The target is an LD-carboxypeptidase from Pseudomonadota.

Target sequence: MQRRSFLQLGVTGALATGLPLPAFAKQGHRPRRLKPGDTVALVAPASVTYESLELQLALETLDALGLKAKVGDHVMDRFGYLAGEDQDRAADINAAFADSRIDAVFALRGGWGASRVLPYLDFDVIRKNPKILLGYSDITSLLNAVFAKTGLITFHGPNVMSRWNDFTHQGMRRVLFDARAEAYENPVIIDDDLVARDHRIQTITSGIAQGPLIGGNLTLMSALLGSPYLPSLSGAILFLEDVGEAIYRVDRMLTQLSLSGELRKVSGIVFGHFTGVEPNPGLGNFALMDILKQHCEPLGVPCYFGAMIGHIEQQSTVPIGAHARMNADKGELVLTASAVR

Starting minibinder sequence: MSWIERLAEDVAAELRRRYGELNEEVLELIMHVMMQEFYEFFELTALRKILRILRENGEETSITEEQIAEVIAEVARRYGAEEYYPAFRRELR

This is the structural model for those sequences.
């Protein structure tokens, strides 16, 4: 048994002590890291793109990231507010995973309709041809479905149309190019003041947890409940963000997760940002933090708010299916190993 | 329906009311462009994109940037959403 590693002994020891390291043993399959000059398939699983200028800017963005682009055949298609019919949008994804010349798959934009694609995906092709899949927002449904169905680690991070400021593209580079076991920490920005006022962490429940990262956009996560496309939340560190929602809708979606029995299975919760909250929700005076505390404090698991995840300018790249450790007292989230190989 | 979608619909309805010669497909495109700008860039305005859409559909001569900006500003105020409309934060002039 010369190939038994120290890690195998550690896992065996943890199982003997009853620690939840079985969740660590369920870490997803790592795709190969990106290299300069790699070819990215650009796909549009969700909303339509109206102007060739937007595609041009997307290609310039990929070039600035040091990547070559292969534009999916249907990226500029239009079917109402969608980037083409469901099967055509899926065909671009399937073709990208099947093509050995493609090193990664990047979503152009979110919006609406990525979940409609899921029944037309060829998960056998995806499982046999692992590569980086990157996006966020509406792309949450695609990322979680691919992980649930194939075990492939997927990446919650900027769409190609997003802004790629220094924080955002350097964070993506550390995860996807440099293959770092990333430590997700909030930026400290002191702008003509004695203290940092932005990006502050709020602890909801103290403690330390570890497990596979599962999550993304709360609306899309809740929309997958009851389908085969939602990964198990058992032992997971659940991360959640949203945009443009009334507070009572956030409450409803968290209630749905609770009633399904999935929320009580998590080992910890990391809230990103809930931006663009409806200014006049019309259903009383709960603040967002009231709702988050009401759902999360009874769980008794570590929980904090304010990670750099979500519809914000300075966005992290977070691997779905990778094992992580969180410290809610410090607002820290750290990968236990690289999410790419 | 998200409040951003309702806001975008109200902008289109007010443009239709004030400038009733606008094509319904153009109004629909304006709504979608506004929603894309909010979700991608966290702003309620896409004035340059809206002007390009109107120009491409032969409508630009009947509507000015100021008229579109006024409608967006008025609707944003009704929603209490001024923080997402950059002209309010910079005092539209």
């Amino acid at each position: 048994m010369q190939r038994r590693s120290f890690l195998q002994l550690g896992v065996t020891g943890a199982l003997a002590t009853g620690l939840p390291l079985p969740a660590f043993a369920k870490q997803g399959h790592r795709p190969r890291r990106l290299k300069p000059g790699d070819t990215v398939a650009l796909v549009a699983p969700a909303s339509v793109t109206y102007e060739s200028l937007e595609l041009q800017l997307a290609l310039e963005t990929l070039d600035a990231l040091g990547l070559k682009a292969k534009v999916g055949d249907h990226v500029m298609d239009r079917f109402g507010y969608l980037a083409g019919e469901d099967q055509d949008r899926a065909a671009d994804i399937n073709a990208a995973f099947a093509d050995s010349r493609i090193d990664a798959v990047f979503a152009l934009r979110g919006g609406w309709g990525a979940s409609r694609v899921l029944p037309y995906l060829d998960f056998d092709v995806i499982r046999k041809n692992p590569k980086i899949l990157l996006g966020y927002s509406d792309i949450t449904s695609l990322l979680n479905a691919v992980f649930a169905k194939t075990g492939l680690i997927t990446f919650h991070g900027p769409n190609v149309m997003s802004r790629w400021n220094d924080f955002t593209h350097q964070g993506m580079r550390r995860v996807l190019f440099d293959a770092r076991a990333e430590a997700y920490e909030n930026p400290v920005i002191i702008d003509d003041d004695l203290v940092a006022r932005d990006h502050r962490i709020q602890t909801i429940t103290s403690g330390i947890a570890q497990g596979p990262l599962i999550g993304g956009n709360l609306t899309l996560m809740s929309a997958l409940l009851g389908s085969p496309y939602l990964p198990s939340l058992s032992g997971a560190i659940l991360f959640l963000e949203d945009v443009g929602e009334a507070i009572y809708r956030v409450d409803r979606m968290l209630t749905q997760l609770s009633l399904s029995g999935e929320l009580r299975k998590v080992s910890g919760i990391v809230f990103g940002h809930f931006t663009g909250v409806e200014p006049n929700p019309g259903l009383g005076n709960f603040a967002l933090m009231d709702i988050l505390k009401q759902h999360c404090e009874p769980l008794g698991v570590p929980c904090y708010f304010g990670a750099m995840i979500g519809h914000i300018e300075q966005q992290s790249t977070v691997p779905i299916g990778a094992h992580a450790r969180m410290n809610a007292d410090k607002g820290e989230l750290v990968l236990t190993a690289s999410a790419v190989r | 329906m998200s409040w951003i979608e309702r806001l975008a619909e109200d902008v289109a309805a007010e443009l239709r009311r004030r400038y009733g010669e606008l094509n319904e497909e153009v109004l629909e495109l304006i709504m979608h462009v506004m929603m894309q700008e909010f979700y991608e860039f966290f702003e309620l305005t896409a004035l340059r994109k809206i002007l390009r859409i109107l120009r491409e559909n032969g409508e630009e001569t009947s509507i000015t940037e100021e008229q579109i900006a006024e409608v967006i500003a008025e609707v944003a105020r009704r929603y209490g959403a001024e923080e997402y409309y950059p002209a309010f934060r910079r005092e539209l002039r």

Every structure and binding outcome described here is a computational prediction, not a measurement.

The first candidate carries isoleucine in place of Leu29, in the binder's second helix, and the swap is predicted to boost binding. Both side chains rest against the target's Tyr50, while elsewhere the binder's Tyr79 loses a backbone hydrogen bond to the target's Asn280. Isoleucine branches closer to the backbone and may fit the tyrosine ring better, though the contacts alone do not explain the gain. This candidate becomes the template, the design on which further swaps are made.

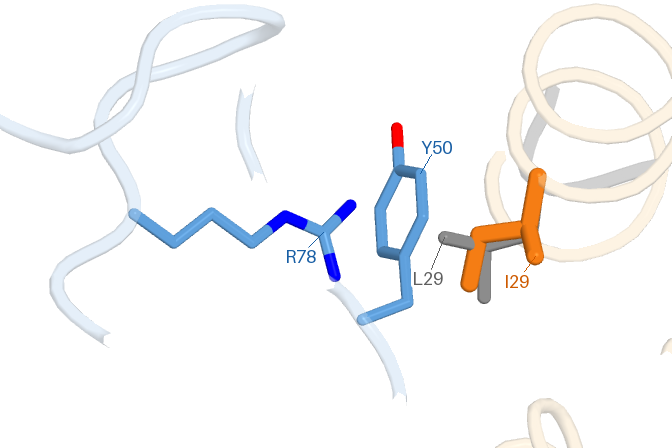
Isoleucine (orange) in place of Leu29 (gray), with the target's Tyr50 and Arg78 in blue. Here and below, any dashes link polar atoms that lie close in one sampled model; a bond that most other predictions lack is treated as absent in the text.

Threonine in place of Asn57, in the third helix, is predicted to be neutral. Asparagine donates a hydrogen bond to the backbone of the target's Tyr50, whereas the shorter threonine only grazes that residue and the target's Arg78. The binder's Trp3 also stops packing against the target's Gly276. Neither lost contact seems essential, and the template keeps Asn57.

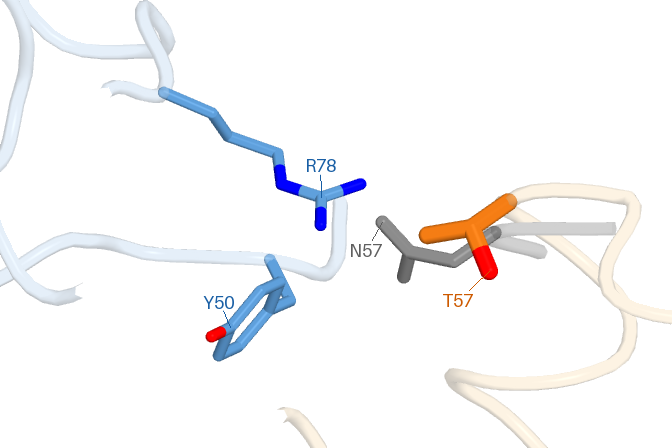
Threonine in place of Asn57, with the target's Tyr50 and Arg78.

With threonine in place of Arg6, in the first helix, predicted affinity decreases. The long, positively charged arginine forms a salt bridge with the target's Glu278, while the short, uncharged threonine makes no lasting contact. A new contact between the binder's Ile29 and the target's Arg78 apparently cannot make up for the missing bridge. Arg6 stays.

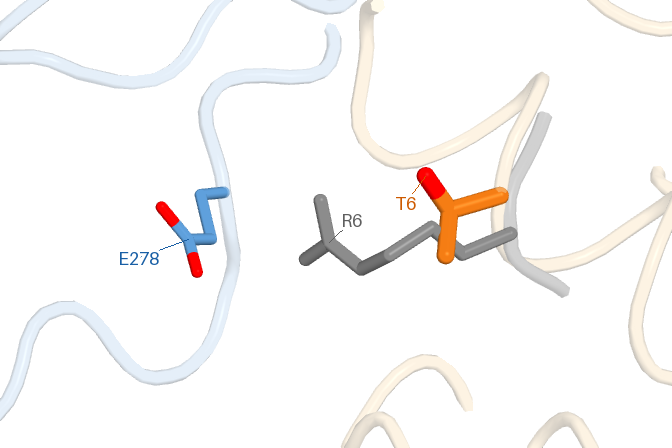
Threonine in place of Arg6, with the target's Glu278.

The next candidate has isoleucine in place of Glu40, in the second helix, and the modelled interface deteriorates sharply. Glutamate lies against the target's Arg109 and forms a salt bridge with it, despite sitting near the like charge of the target's Glu54. Isoleucine merely brushes the target's Met161. Losing the charge pair probably outweighs both the relief from repulsion and a new contact between the binder's Phe42 and the target's Gly276. The swap is discarded.

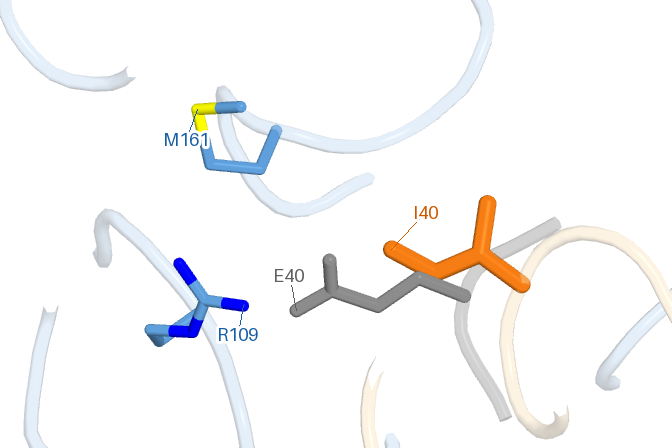
Isoleucine in place of Glu40, with the target's Arg109 and Met161.

Glutamine in place of Lys49, in the third helix, is predicted to diminish binding. Lysine packs against the target's Glu54 and pairs with its charge, although the target's positive Arg109 is close by. Glutamine offers Glu54 a hydrogen bond and leans on the target's Glu51, but a neutral amide is probably a poor substitute for the salt bridge. Other losses may contribute: the binder's Met35 and Tyr39 no longer pack against the target's Trp112, nor its Trp3 against the target's Gly276. The template retains lysine.

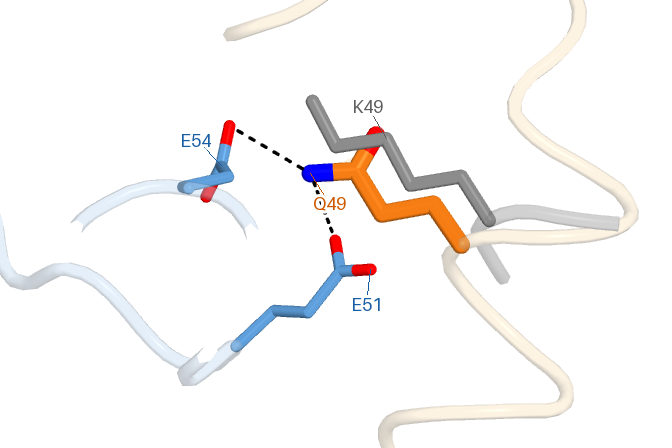
Glutamine in place of Lys49, with the target's Glu51 and Glu54.

A candidate with leucine in place of Glu40 underperforms in silico by a wide margin. The salt bridge and packing with the target's Arg109 disappear again, leaving only glancing contact with the target's Met161 and Ser162. At the target's Gly276, packing is gained by the binder's Tyr84 and lost by its Trp3. Two differently shaped hydrophobic residues fare alike at position 40, which points to the missing negative charge as the cause. Glu40 is kept.

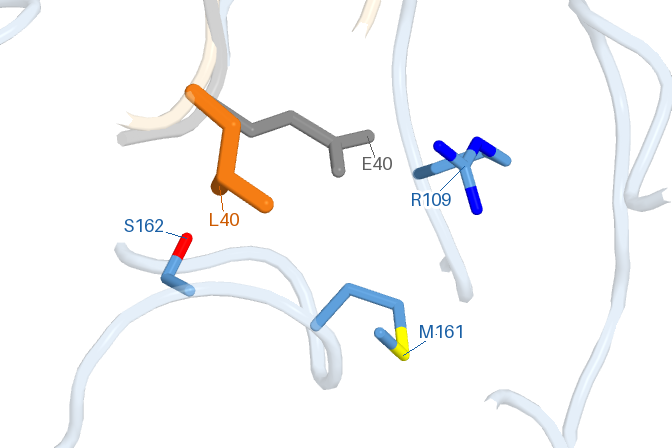
Leucine in place of Glu40, with the target's Arg109, Met161 and Ser162.

Asparagine in place of Phe38, in the second helix, is predicted to be deleterious. The phenyl ring lies against the target's Gly276, whereas asparagine finds no stable partner. Glycine leaves its backbone accessible, and a broad ring plausibly covers it better than a small polar amide. The binder's Asn57 also loses its hydrogen bond to the target's Tyr50 backbone, though that loss is tolerated in the Thr57 candidate. The template is unchanged.

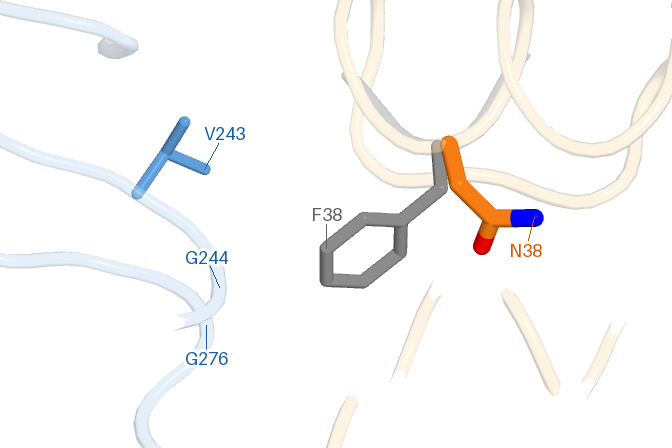
Asparagine in place of Phe38, with the target's Val243, Gly244 and Gly276.

With proline in place of Leu47, in the third helix, predicted affinity increases. Neither residue makes sustained contact with the target, so the contacts offer no explanation. Proline usually disrupts the middle of a helix but can be accommodated near its start, and its rigid ring might help set the position of this one. The candidate becomes the template, now carrying both Ile29 and Pro47.

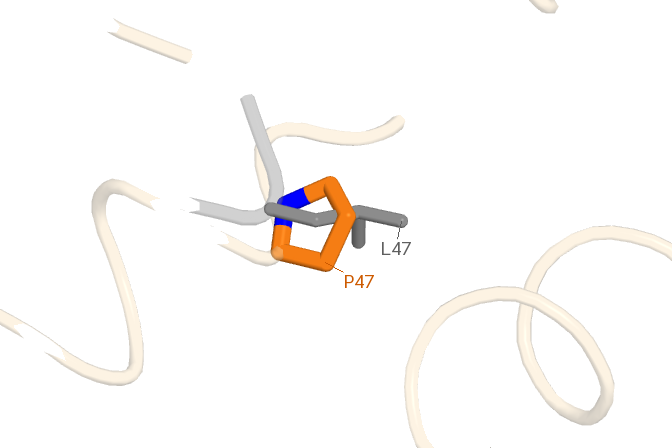
Proline in place of Leu47, with no target residue near enough to be drawn.

Methionine in place of Glu37, in the second helix, is predicted to be strongly deleterious. Glutamate sits near the target's Glu54, so removing its charge might be expected to ease a repulsion. Yet the methionine candidate cannot be placed reliably on the target, leaving no new contacts to interpret. Glu37 may support the binder's own structure, and it remains in the template.

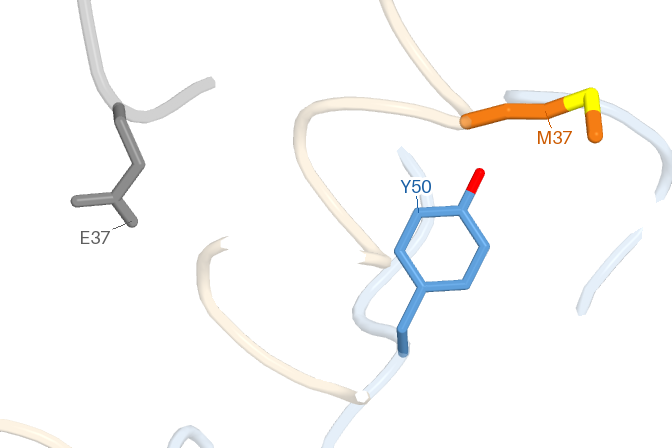
Methionine in place of Glu37, overlaid on the template's pose, with the target's Tyr50.

Lysine in place of Glu60, in a binder loop, leaves predicted affinity about the same. Neither side chain engages the target consistently, which probably explains why a full charge reversal is tolerated. The binder's Lys49 is no longer close to the like charge of the target's Arg109, but this brings no evident benefit. The swap is not carried forward.

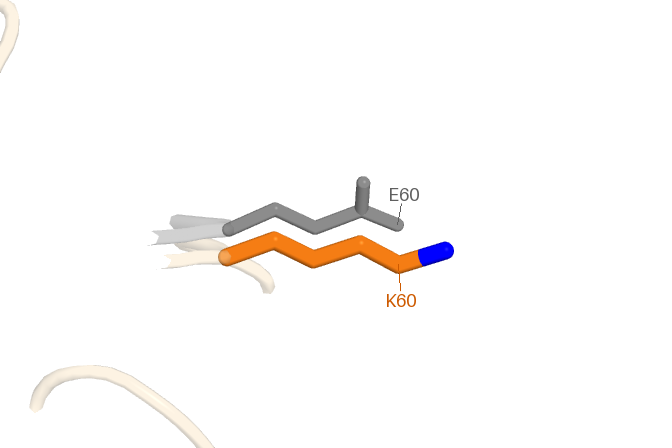
Lysine in place of Glu60, with no target residue close enough to show.

When a candidate takes valine in place of Ile63, also in a loop, the modelled interface deteriorates severely. Isoleucine has no persistent contact with the target, yet shortening it by one carbon leaves the binder without a dependable docked position. The contacts do not account for this; one possibility is that Ile63 packs within the binder and helps hold its helices together. The template keeps isoleucine.

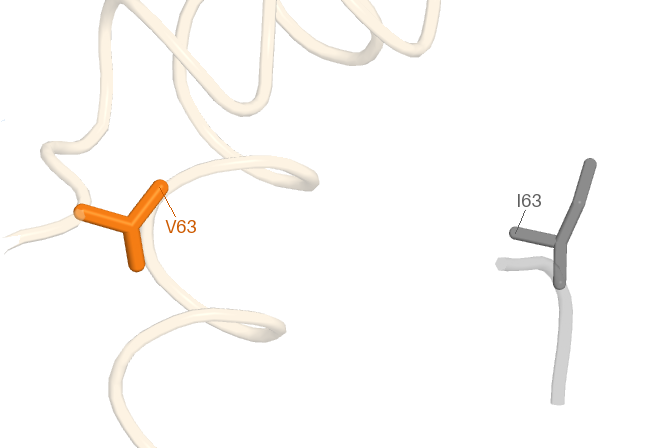
Valine in place of Ile63, overlaid on the template's pose, with no target residue in drawing range.

Glutamine in place of Tyr79, in the fourth helix, is predicted to diminish binding greatly. In the template, tyrosine only skims the target's Pro279 and Asn280, while with glutamine the whole arrangement of the complex becomes uncertain. Such light contacts seem insufficient to explain so large an effect, suggesting that the aromatic ring matters to the binder's fold. The swap is rejected.

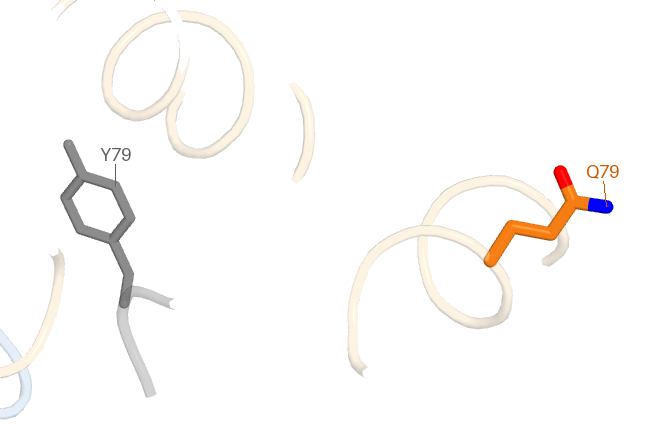
Glutamine in place of Tyr79, overlaid on the template's pose, with no target residue near enough to appear.

With histidine in place of Lys49, predicted affinity decreases steeply. Lysine supplies packing and a salt bridge to the target's Glu54, whereas the histidine candidate yields no trustworthy model of the complex. Histidine is shorter, stiffer and mostly uncharged at neutral pH. Together with the glutamine result, this suggests that the position needs both reach and positive charge. Lys49 stays.

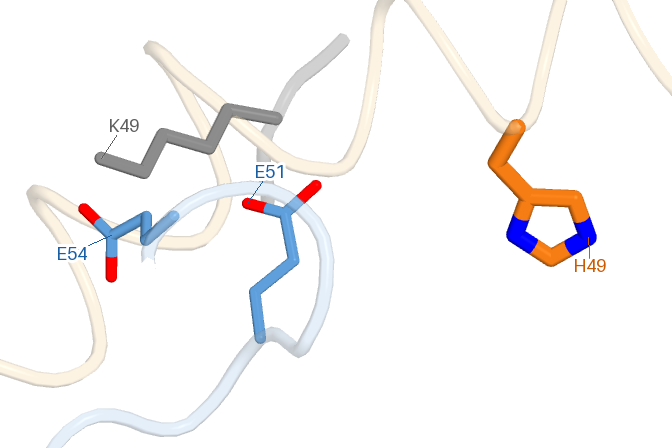
Histidine in place of Lys49, overlaid on the template's pose, with the target's Glu51 and Glu54.

A candidate with lysine in place of Arg6 heavily underperforms in silico. Arginine bridges to the target's Glu278, and although lysine preserves the charge, no convincing binding arrangement emerges. Since threonine also falls short, arginine's longer reach and forked hydrogen-bonding group may be what matters. The contacts do not reveal why lysine fares even worse than threonine. The template retains arginine.

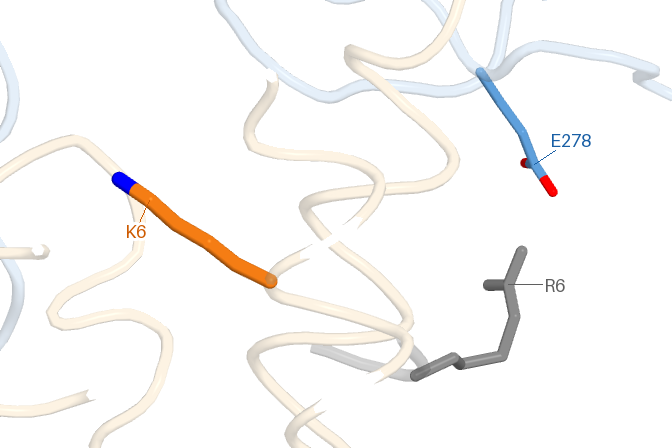
Lysine in place of Arg6, overlaid on the template's pose, with the target's Glu278.

The best design overall has isoleucine in place of Leu29 and proline in place of Leu47. It outperforms the starting design in silico, and its interface is predicted with confidence.

Final sequence: MSWIERLAEDVAAELRRRYGELNEEVLEIIMHVMMQEFYEFFELTAPRKILRILRENGEETSITEEQIAEVIAEVARRYGAEEYYPAFRRELR

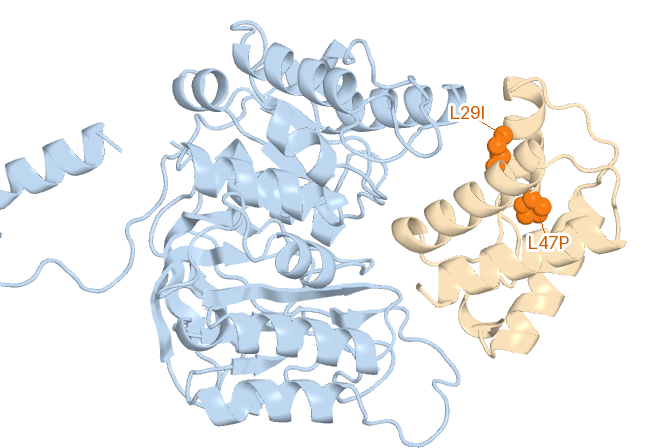
The whole final complex, with the target in pale blue, the binder in pale orange, and the binder's Ile29 and Pro47 side chains as orange spheres.

Against this target, the predictions favor a binder that preserves three charge pairs: arginine at position 6 for the target's Glu278, glutamate at 40 for its Arg109, and lysine at 49 for its Glu54. They also favor isoleucine over leucine at 29, where it joins the binder's His32, Val33 and Ile53 around the target's Tyr50. Phenylalanine is preferred to a small polar residue at 38, although its contact with the target's Gly276 does not persist in the final model, and proline is preferred to leucine at 47.

Other binder positions carry the modelled interface but are untested by swaps. The large ring of Trp3 lies against the target's Gly244, Gly276, Glu278 and Pro279. Met35 and Tyr39 cover the target's Trp112, and Phe42 meets the target's His311 and Ile312. Glu25 and Arg52 add salt bridges to the target's Arg78 and Glu51, respectively.

The predictions disfavor hydrophobic replacements for the binder's Glu40 or Glu37, even though both sit near a like charge, and neutral replacements for its Arg6 or Lys49. They also argue against assuming that a conservative swap or a position with little target contact is safe: lysine at 6, valine at 63 and glutamine at 79 are each predicted to diminish binding greatly.